# Antibody Fv variants against an AsnC/Lrp ligand binding domain protein

The target was the transcription regulator AsnC/Lrp ligand binding domain-containing protein.

Target sequence: MATRAFILIETQVGRVRDVITELRTYDDVKTADAITGPYDVIALIESEDMGAVADLVTGKVQGIRGVMRTITCVTAG

Starting Fv, with each chain numbered sequentially: VH: EVQLVQSGAEVKKPGSSVKVSCKASGYTFTNDIIHWVRQAPGQGLEWIGEINANTDYTKYNQKFKDRATLTVDKSTSTAYMELSSLRSEDTAVYYCAREFMRSFINALDVWGQGTLVTVSS VL: DIQMTQSPSSVSASVGDRVTITCKASQSVEDFLAWYQQKPGKSPKLLIYKANNLQSGVPSRFSDSGSGTDFTLTISSLQPEDFATYFCQQNVSSPATFGGGTKVEIK

Modelled complex:
């Protein structure tokens, strides 16, 4: 079964839409939405396993132009 | 010591394509946005597009969207800009320039030396 | 697209003069404005980033003022080496866009 994680993303001012647009191009990113609160974007990632989630976050998501910080929230169930 | 070194001048016929290279020296490419900007003789600066050297994501000026292709070879730390269907008004100096993503300043702090592309029959 | 309107297109001034160049954005760029200097036959060089932040090695006679849509580059005491063309740029929104340039000529 796929591993599900929510990624909370803090973006540079003015880059929310750009970050969402790029996130939506990645196959394992199932949703990406602007949110209110201390973070600017939330993304749902579904990958083969937890290693694949970590690789996507460190290899792709954190490298997106305008991404400042990420928090990975793995589902507890 | 951070440098962008571009390929040499080119003379092309109308209708052909050109591919300009931009090699990073003195650092690793993975935290960069590489921008491509051109300047026709006696004219200002015109943005062509950008590529995220880490994710390969591209953005293009609408004017060039159908003719420009930006790529990166991470193993050689080299960015490429290809422009097809060349016309005389494409005669310009083409620059690559770096934006270092981690600074968050939105500015182009390192520029290549420029590549003159001349399109004439 | 955000259009950048730069004025004047050229200025002729003497060494020691105060020179001002204006840049107007068609919509707010907040403080994300950069200024570049380009000497004949050379590539552009970053002078000022994120409004009023001097790049390393840039003399203190260069400064920027403004925010939002209206920005001014000032050279407080023009030097012979300041003969160049100056461009403003926004890179808040794609496409990144440049002003039309201001050529500064030393009398």
């Amino acid at each position: 079964m796929a591993t599900r994680a929510f990624i909370l993303i803090e973006t540079q001012v003015g880059r929310v839409r750009d970050v969402i647009t790029e996130l939506r191009t990645y196959d394992d990113v199932k949703t990406a939405d602007a949110i209110t609160g201390p973070y600017d974007v939330i993304a749902l990632i579904e990958s083969e396993d937890m290693g694949a989630v970590a690789d996507l976050v460190t290899g792709k998501v954190q490298g997106i132009r305008g991404v400042m910080r990420t928090i990975t929230c793995v589902t507890a169930g | 010591e951070v440098q962008l070194v571009q390929s040499g001048a080119e003379v092309k016929k109308p209708g052909s394509s050109v591919k300009v290279s931009c090699k990073a020296s003195g650092y690793t490419f993975t935290n960069d946005i590489i921008h491509w900007v051109r300047q026709a003789p006696g004219q200002g600066l015109e943005w062509i597009g950008e590529i995220n050297a880490n994710t390969d994501y591209t953005k293009y000026n609408q004017k060039f969207k159908d003719r420009a292709t930006l790529t990166v070879d991470k193993s050689t730390s080299t960015a490429y800009m290809e422009l097809s269907s060349l016309r005389s008004e494409d005669t310009a100096v083409y620059y690559c320039a770096r934006e270092f993503m981690r600074s968050f300043i939105n500015a182009l702090d390192v520029w290549g030396q420029g590549t003159l592309v001349t399109v004439s029959s | 697209d955000i259009q950048m309107t730069q004025s004047p297109s050229s200025v002729s001034a003497s060494v020691g003069d105060r020179v001002t160049i204006t840049c107007k954005a068609s919509q707010s760029v907040e403080d994300f404005l950069a200024w570049y200097q380009q000497k004949p036959g050379k590539s552009p060089k970053l002078l000022i980033y994120k409004a009023n932040n001097l790049q390393s090695g840039v003399p203190s006679r260069f400064s920027d003022s403004g925010s939002g849509t209206d920005f001014t580059l000032t050279i407080s005491s023009l030097q012979p080496e300041d003969f160049a063309t100056y461009f403003c740029q926004q890179n808040v929104s794609s496409p990144a866009t440049f002003g039309g340039g201001t050529k500064v000529e030393i009398k």

All structures and binding effects described here were computed by prediction, and none was measured at the bench.

## Trial 1: heavy Tyr57Val/Glu99Lys, light Glu30Tyr

I'd call heavy Tyr57Val/Glu99Lys with light Glu30Tyr a big loser for predicted binding against the starting design, the initial reference. Heavy Tyr57 had rested against target Glu22, light Glu30 against target Val13, and heavy Glu99 had formed a salt bridge with target Arg65. The variant could not be placed reliably, so repulsion between lysine and that arginine was only a plausible contributor.

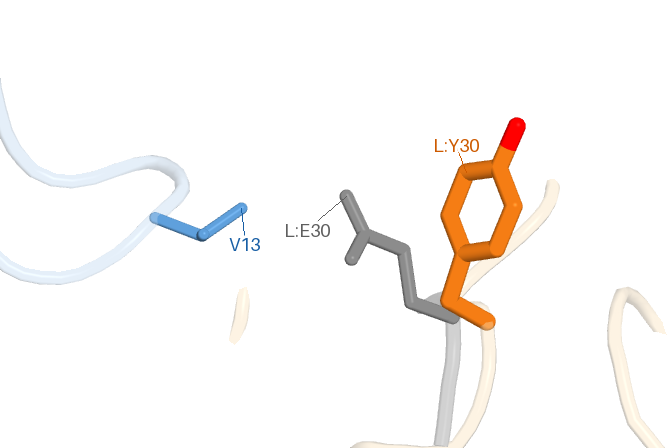
Light Glu30Tyr near target Val13, overlaid on the reference pose, with the old side chain gray, the new one orange and target residues blue. Throughout, dashed lines are the polar contacts of just the one model drawn; the text follows the consensus of the predictions, so the two can differ.

## Trial 2: heavy Tyr57Asn/Phe104Ile

With heavy Tyr57Asn/Phe104Ile, the Fv was predicted to bind far less avidly. Heavy Phe104 in CDR-H3 had lain against target Gln12, Val67 and Met68, its backbone hydrogen bonded to that glutamine. No dependable pose emerged, and losing either aromatic ring could have been responsible.

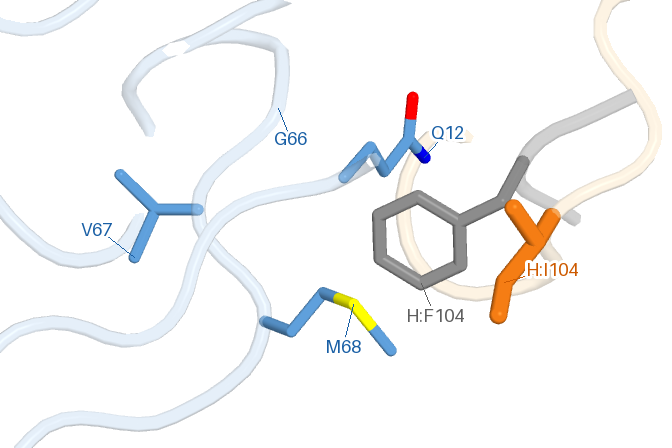
Heavy Phe104Ile with target Gln12, Gly66, Val67 and Met68.

## Trial 3: heavy Ile33Trp/Lys59Asn

Grafting heavy Ile33Trp/Lys59Asn onto the reference loosened its modelled grip. Tryptophan kept the CDR-H1 contact with target Arg65. Asparagine removed a positive charge near target Arg15 and Arg65, but also a salt bridge to target Asp18. Despite new hydrogen bonds elsewhere, heavy Thr55 and Met101 lost their contacts, perhaps displaced by the bulky indole.

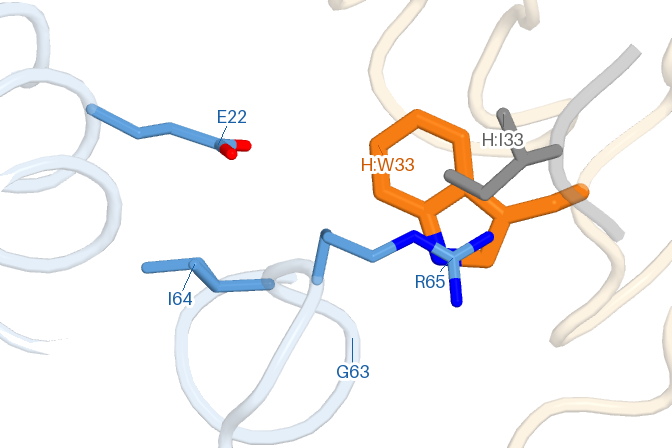
Heavy Ile33Trp with target Glu22, Gly63, Ile64 and Arg65.

## Trial 4: light Val92Gln

With light Val92Gln, computed binding came out weaker than for the reference. This CDR-L3 valine had only grazed target Gly14 and Arg15. Glutamine made a backbone hydrogen bond to that arginine, but the Fv docked differently, and the local contacts did not explain the loss.

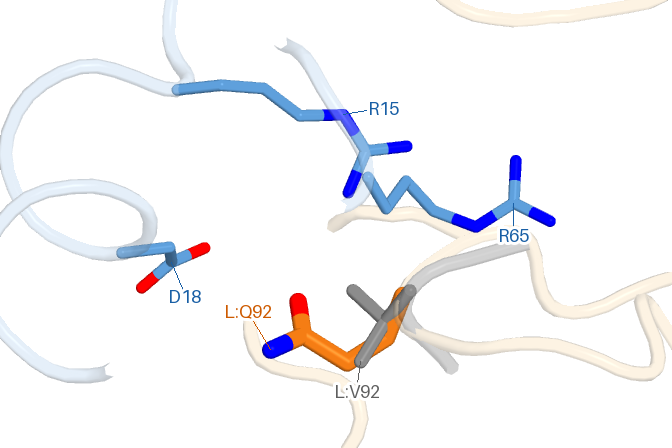
Light Val92Gln with target Arg15, Asp18 and Arg65, the reference overlaid on the new pose.

## Trial 5: heavy Asn54Phe

Swapping in heavy Asn54Phe gave a stronger predicted binder, which became the reference. The CDR-H2 asparagine had scarcely reached target Gly59 and Gly63, whereas phenylalanine lay against both. Glycines leave a helix's backbone exposed, and the flat ring probably gained by covering it.

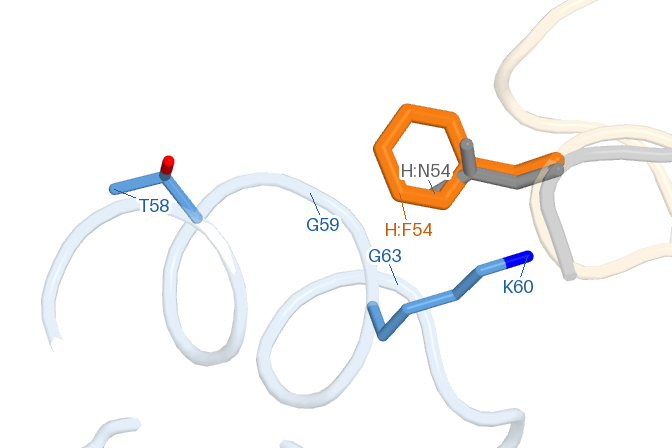
Heavy Asn54Phe with target Thr58, Gly59, Lys60 and Gly63.

## Trial 6: heavy Phe54Thr/Glu99Gln, light Val92Trp

When heavy Phe54Thr/Glu99Gln and light Val92Trp were introduced, the computed verdict was severe impairment. They removed the ring over the target glycines, neutralized a partner of target Arg65 and added bulk near target Gly14. Without a trustworthy pose, I could not apportion the blame.

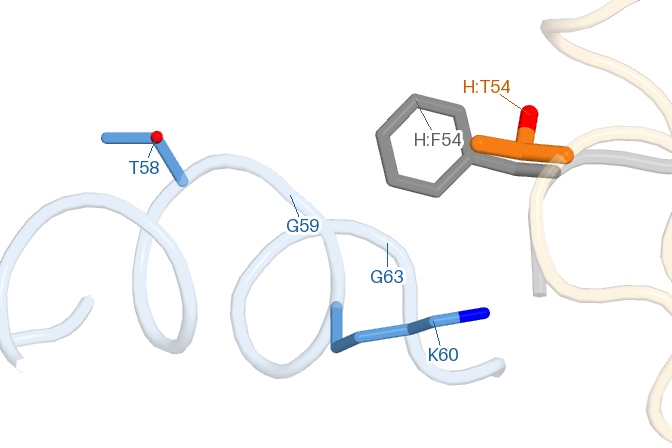
Heavy Phe54Thr overlaid on the reference pose, with target Thr58, Gly59, Lys60 and Gly63.

## Trial 7: heavy Phe54Tyr/Thr55Asn/Met101Gln

I'd call heavy Phe54Tyr/Thr55Asn/Met101Gln a loser for predicted binding. Tyrosine still covered the glycines and hydrogen bonded to the backbone of target Thr58. Asparagine kept threonine's bond to target Glu22 but left target Gly63 and Ile64 for Lys60. Glutamine exchanged packing against target Arg65 for a bond to the Gly63 backbone. The added hydrogen bonds may not have repaid the lost nonpolar contact.

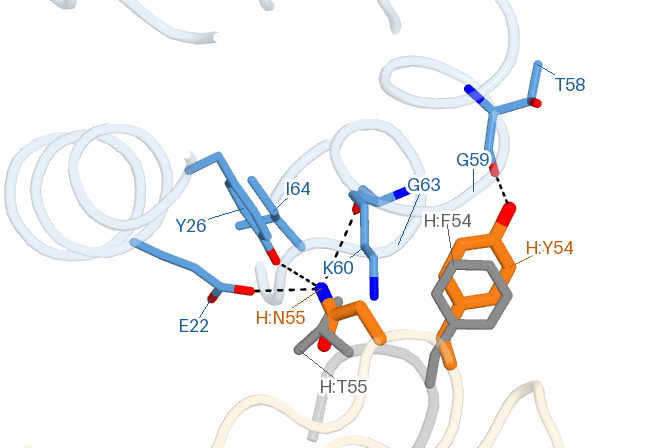
Heavy Phe54Tyr/Thr55Asn with target residues including Glu22, Thr58, Lys60 and Gly63.

## Trial 8: heavy Phe54Leu/Asn106Tyr

With heavy Phe54Leu/Asn106Tyr, the Fv was expected to bind less avidly. Leucine retained the glycine contacts, while tyrosine kept asparagine's hydrogen bond to target Gln12 and also reached target Arg15 and Arg65. Heavy Thr55, however, lost touch with target Ile64. Leucine may have covered the helix less well, or tyrosine crowded the interface.

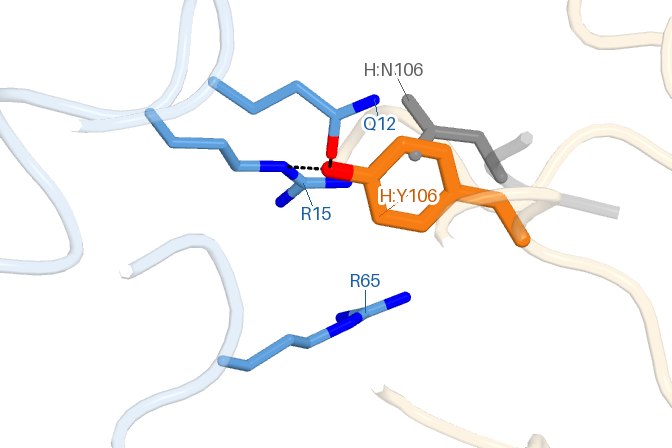
Heavy Asn106Tyr with target Gln12, Arg15 and Arg65.

## Trial 9: heavy Thr58Ile/Glu99Gln

Grafting on heavy Thr58Ile/Glu99Gln improved the modelled grip, and both replacements entered the reference. Neither residue at heavy 58 made steady target contact, and glutamine gave up the salt bridge to target Arg65. Light Asn91 switched its backbone bond from target Arg15 to Arg65, while heavy Met101 and light Glu30 gained packing. That rearrangement may have compensated, but the contacts offered no clear explanation.

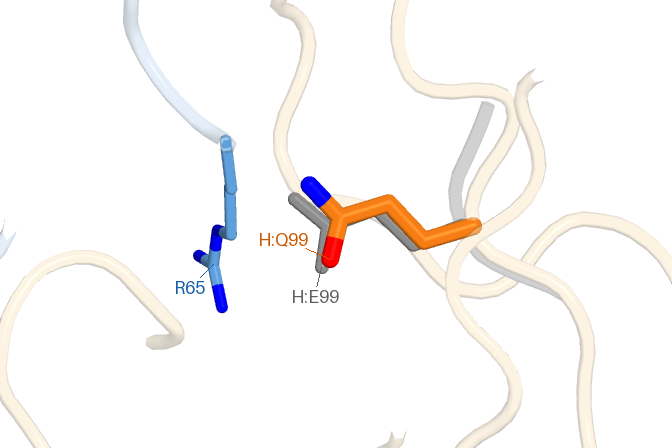
Heavy Glu99Gln with target Arg65.

## Trial 10: heavy Met101Glu

With heavy Met101Glu, predicted binding came out about equal, and the reference kept methionine. Glutamate still lay against target Arg65, though without a salt bridge, and traded contact with target Gly63 for a hydrogen bond to the Gly66 backbone. Heavy Asn106 lost its bond to target Gln12, so gains and losses apparently cancelled.

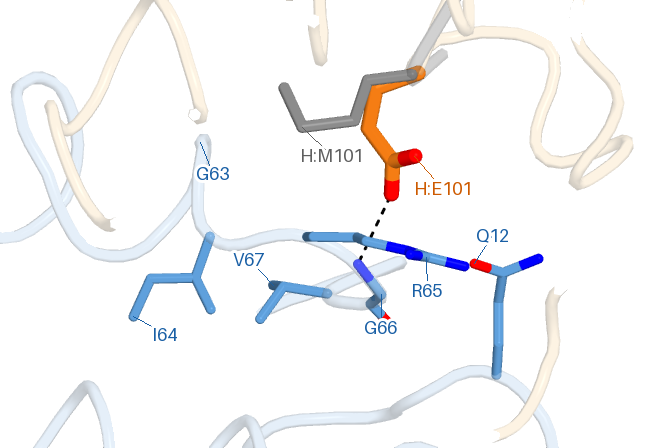
Heavy Met101Glu with target residues including Gln12, Gly63, Arg65 and Gly66.

## Trial 11: heavy Thr55Ile

Swapping in heavy Thr55Ile left a far weaker predicted binder. Threonine had hydrogen bonded to target Glu22, made a backbone bond to target Lys60 and nestled against target Gly63 and Ile64. The variant had no reliable pose, but this lone replacement suggested that the site depended on the hydroxyl, the small size or both.

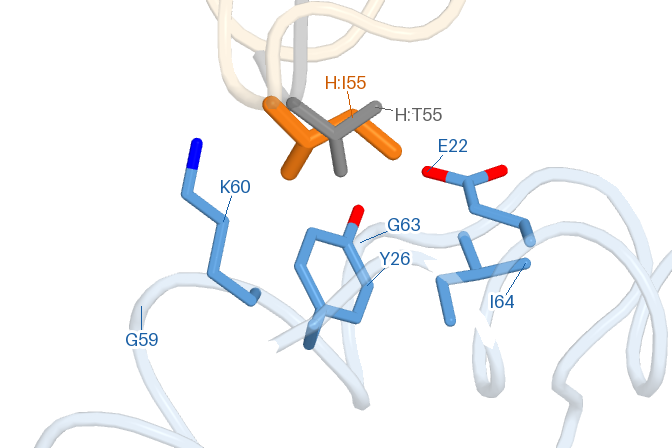
Heavy Thr55Ile overlaid on the reference pose, near target Glu22, Tyr26, Lys60 and Ile64.

## Trial 12: heavy Thr55Ile, light Asn91His/Val92Tyr

For heavy Thr55Ile with light Asn91His/Val92Tyr, the computed verdict was severe impairment. In the reference, light Asn91 had hydrogen bonded to target Arg65, and light Val92 had contacted target Gly14 and Arg15. The variant's docking was uncertain. Since heavy Thr55Ile alone had been so damaging, this said little about the light replacements.

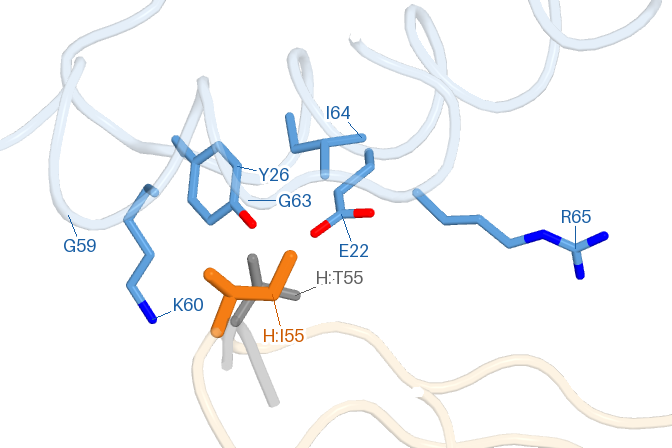
Heavy Thr55Ile overlaid on the reference pose, near target Glu22, Lys60, Ile64 and Arg65.

## Trial 13: heavy Phe54Asn/Gln99Glu, light Val92Tyr

I'd call heavy Phe54Asn/Gln99Glu with light Val92Tyr a winner for predicted binding, and it became the reference. Asparagine kept target Gly63 but lost Gly59, and glutamate restored the salt bridge to target Arg65. Light Tyr92 retained the backbone bond to target Arg15, which heavy Asn106 now also engaged, while light Phe32 took over the contact with target Gly14. The salt bridge plausibly helped, though no replacement was isolated.

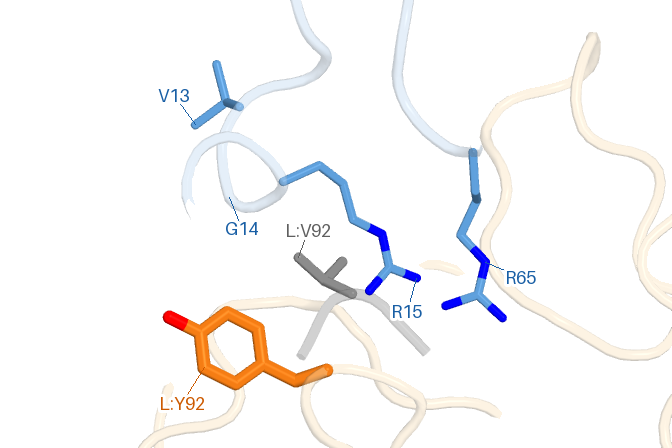
Light Val92Tyr with target Val13, Gly14, Arg15 and Arg65.

## Trial 14: heavy Asp56Gly/Tyr57Ile, light Phe32Trp

With heavy Asp56Gly/Tyr57Ile and light Phe32Trp, the Fv was predicted to bind far less avidly. Glycine lost a marginal contact with target Lys60, isoleucine still met target Glu22, and tryptophan kept target Arg15 while shifting from Gly14 to Gln12. Heavy Phe104 lost target Gly66, and heavy Asn106 lost target Arg15. These modest changes did not fully explain so large a drop.

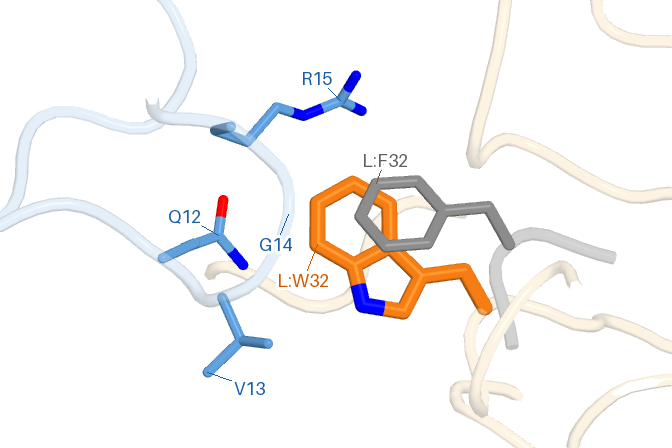
Light Phe32Trp with target Gln12, Val13, Gly14 and Arg15.

## Trial 15: heavy Asn54Phe/Asn106Ser

Grafting heavy Asn54Phe/Asn106Ser onto the reference tightened its modelled grip, and both were kept. Where asparagine had met only target Gly63, the ring also covered target Thr58 and Gly59. Serine preserved the hydrogen bond to target Arg15, and heavy Asp56 gained a salt bridge with target Lys60. Trial 5 suggested that the ring contributed, while serine's share remained unknown.

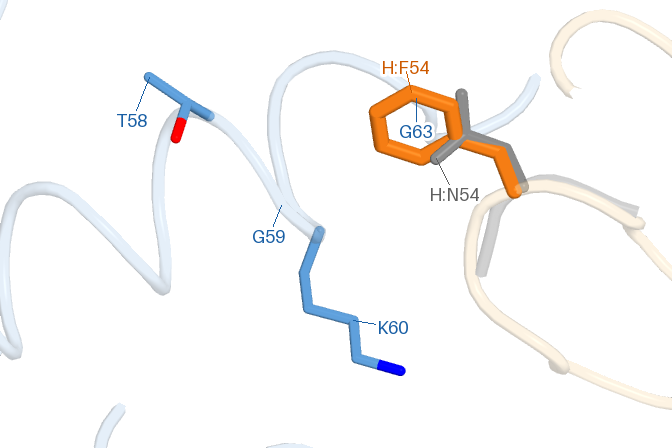
Heavy Asn54Phe beside target Thr58, Gly59, Lys60 and Gly63.

## Heavy Asn54Phe/Thr58Ile/Asn106Ser, light Val92Tyr

The best design overall carried these four replacements and ranked far above the start in predicted binding, with a confidently modelled interface.

Final sequence: VH: EVQLVQSGAEVKKPGSSVKVSCKASGYTFTNDIIHWVRQAPGQGLEWIGEINAFTDYIKYNQKFKDRATLTVDKSTSTAYMELSSLRSEDTAVYYCAREFMRSFISALDVWGQGTLVTVSS VL: DIQMTQSPSSVSASVGDRVTITCKASQSVEDFLAWYQQKPGKSPKLLIYKANNLQSGVPSRFSDSGSGTDFTLTISSLQPEDFATYFCQQNYSSPATFGGGTKVEIK

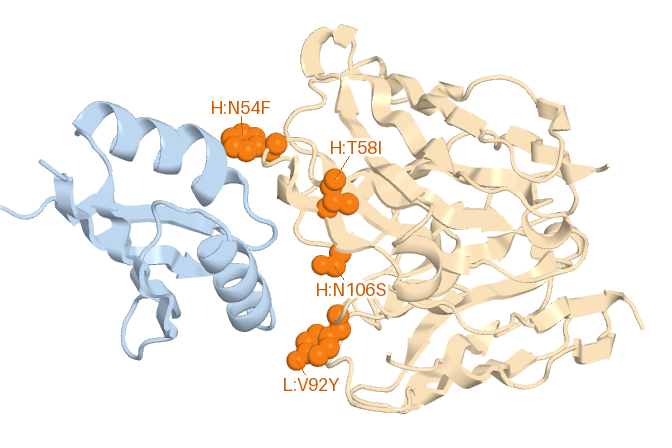
The whole final complex, target pale blue and Fv pale orange, with side chains that differ from the start as orange spheres.

## What the target wanted from a binder

Along the target helix bearing Gly59 and Gly63, the predictions favored a flat, nonpolar phenylalanine at heavy 54, beside a small threonine at heavy 55 that hydrogen bonded to target Glu22. Single replacements supported both preferences.

Around target Arg65, the best model placed glutamates at heavy 50 and 99 and nonpolar side chains at heavy 33 and 101. There was some latitude, since heavy Gln99 appeared in one improved design and heavy Glu101 was neutral. Heavy Phe104 covered target Gln12 and Gly66 to Met68, while target Arg15 met light Phe32, the small polar heavy Ser106 and backbone bonds from light 91 and 92.

The predictions argued most directly against isoleucine at heavy 55 and glutamine at light 92. They also disfavored variants that lost the ring at heavy 57 or 104, put lysine at heavy 99, or added bulk at heavy 33, heavy 106 or light 32, although those changes were only tested in combinations.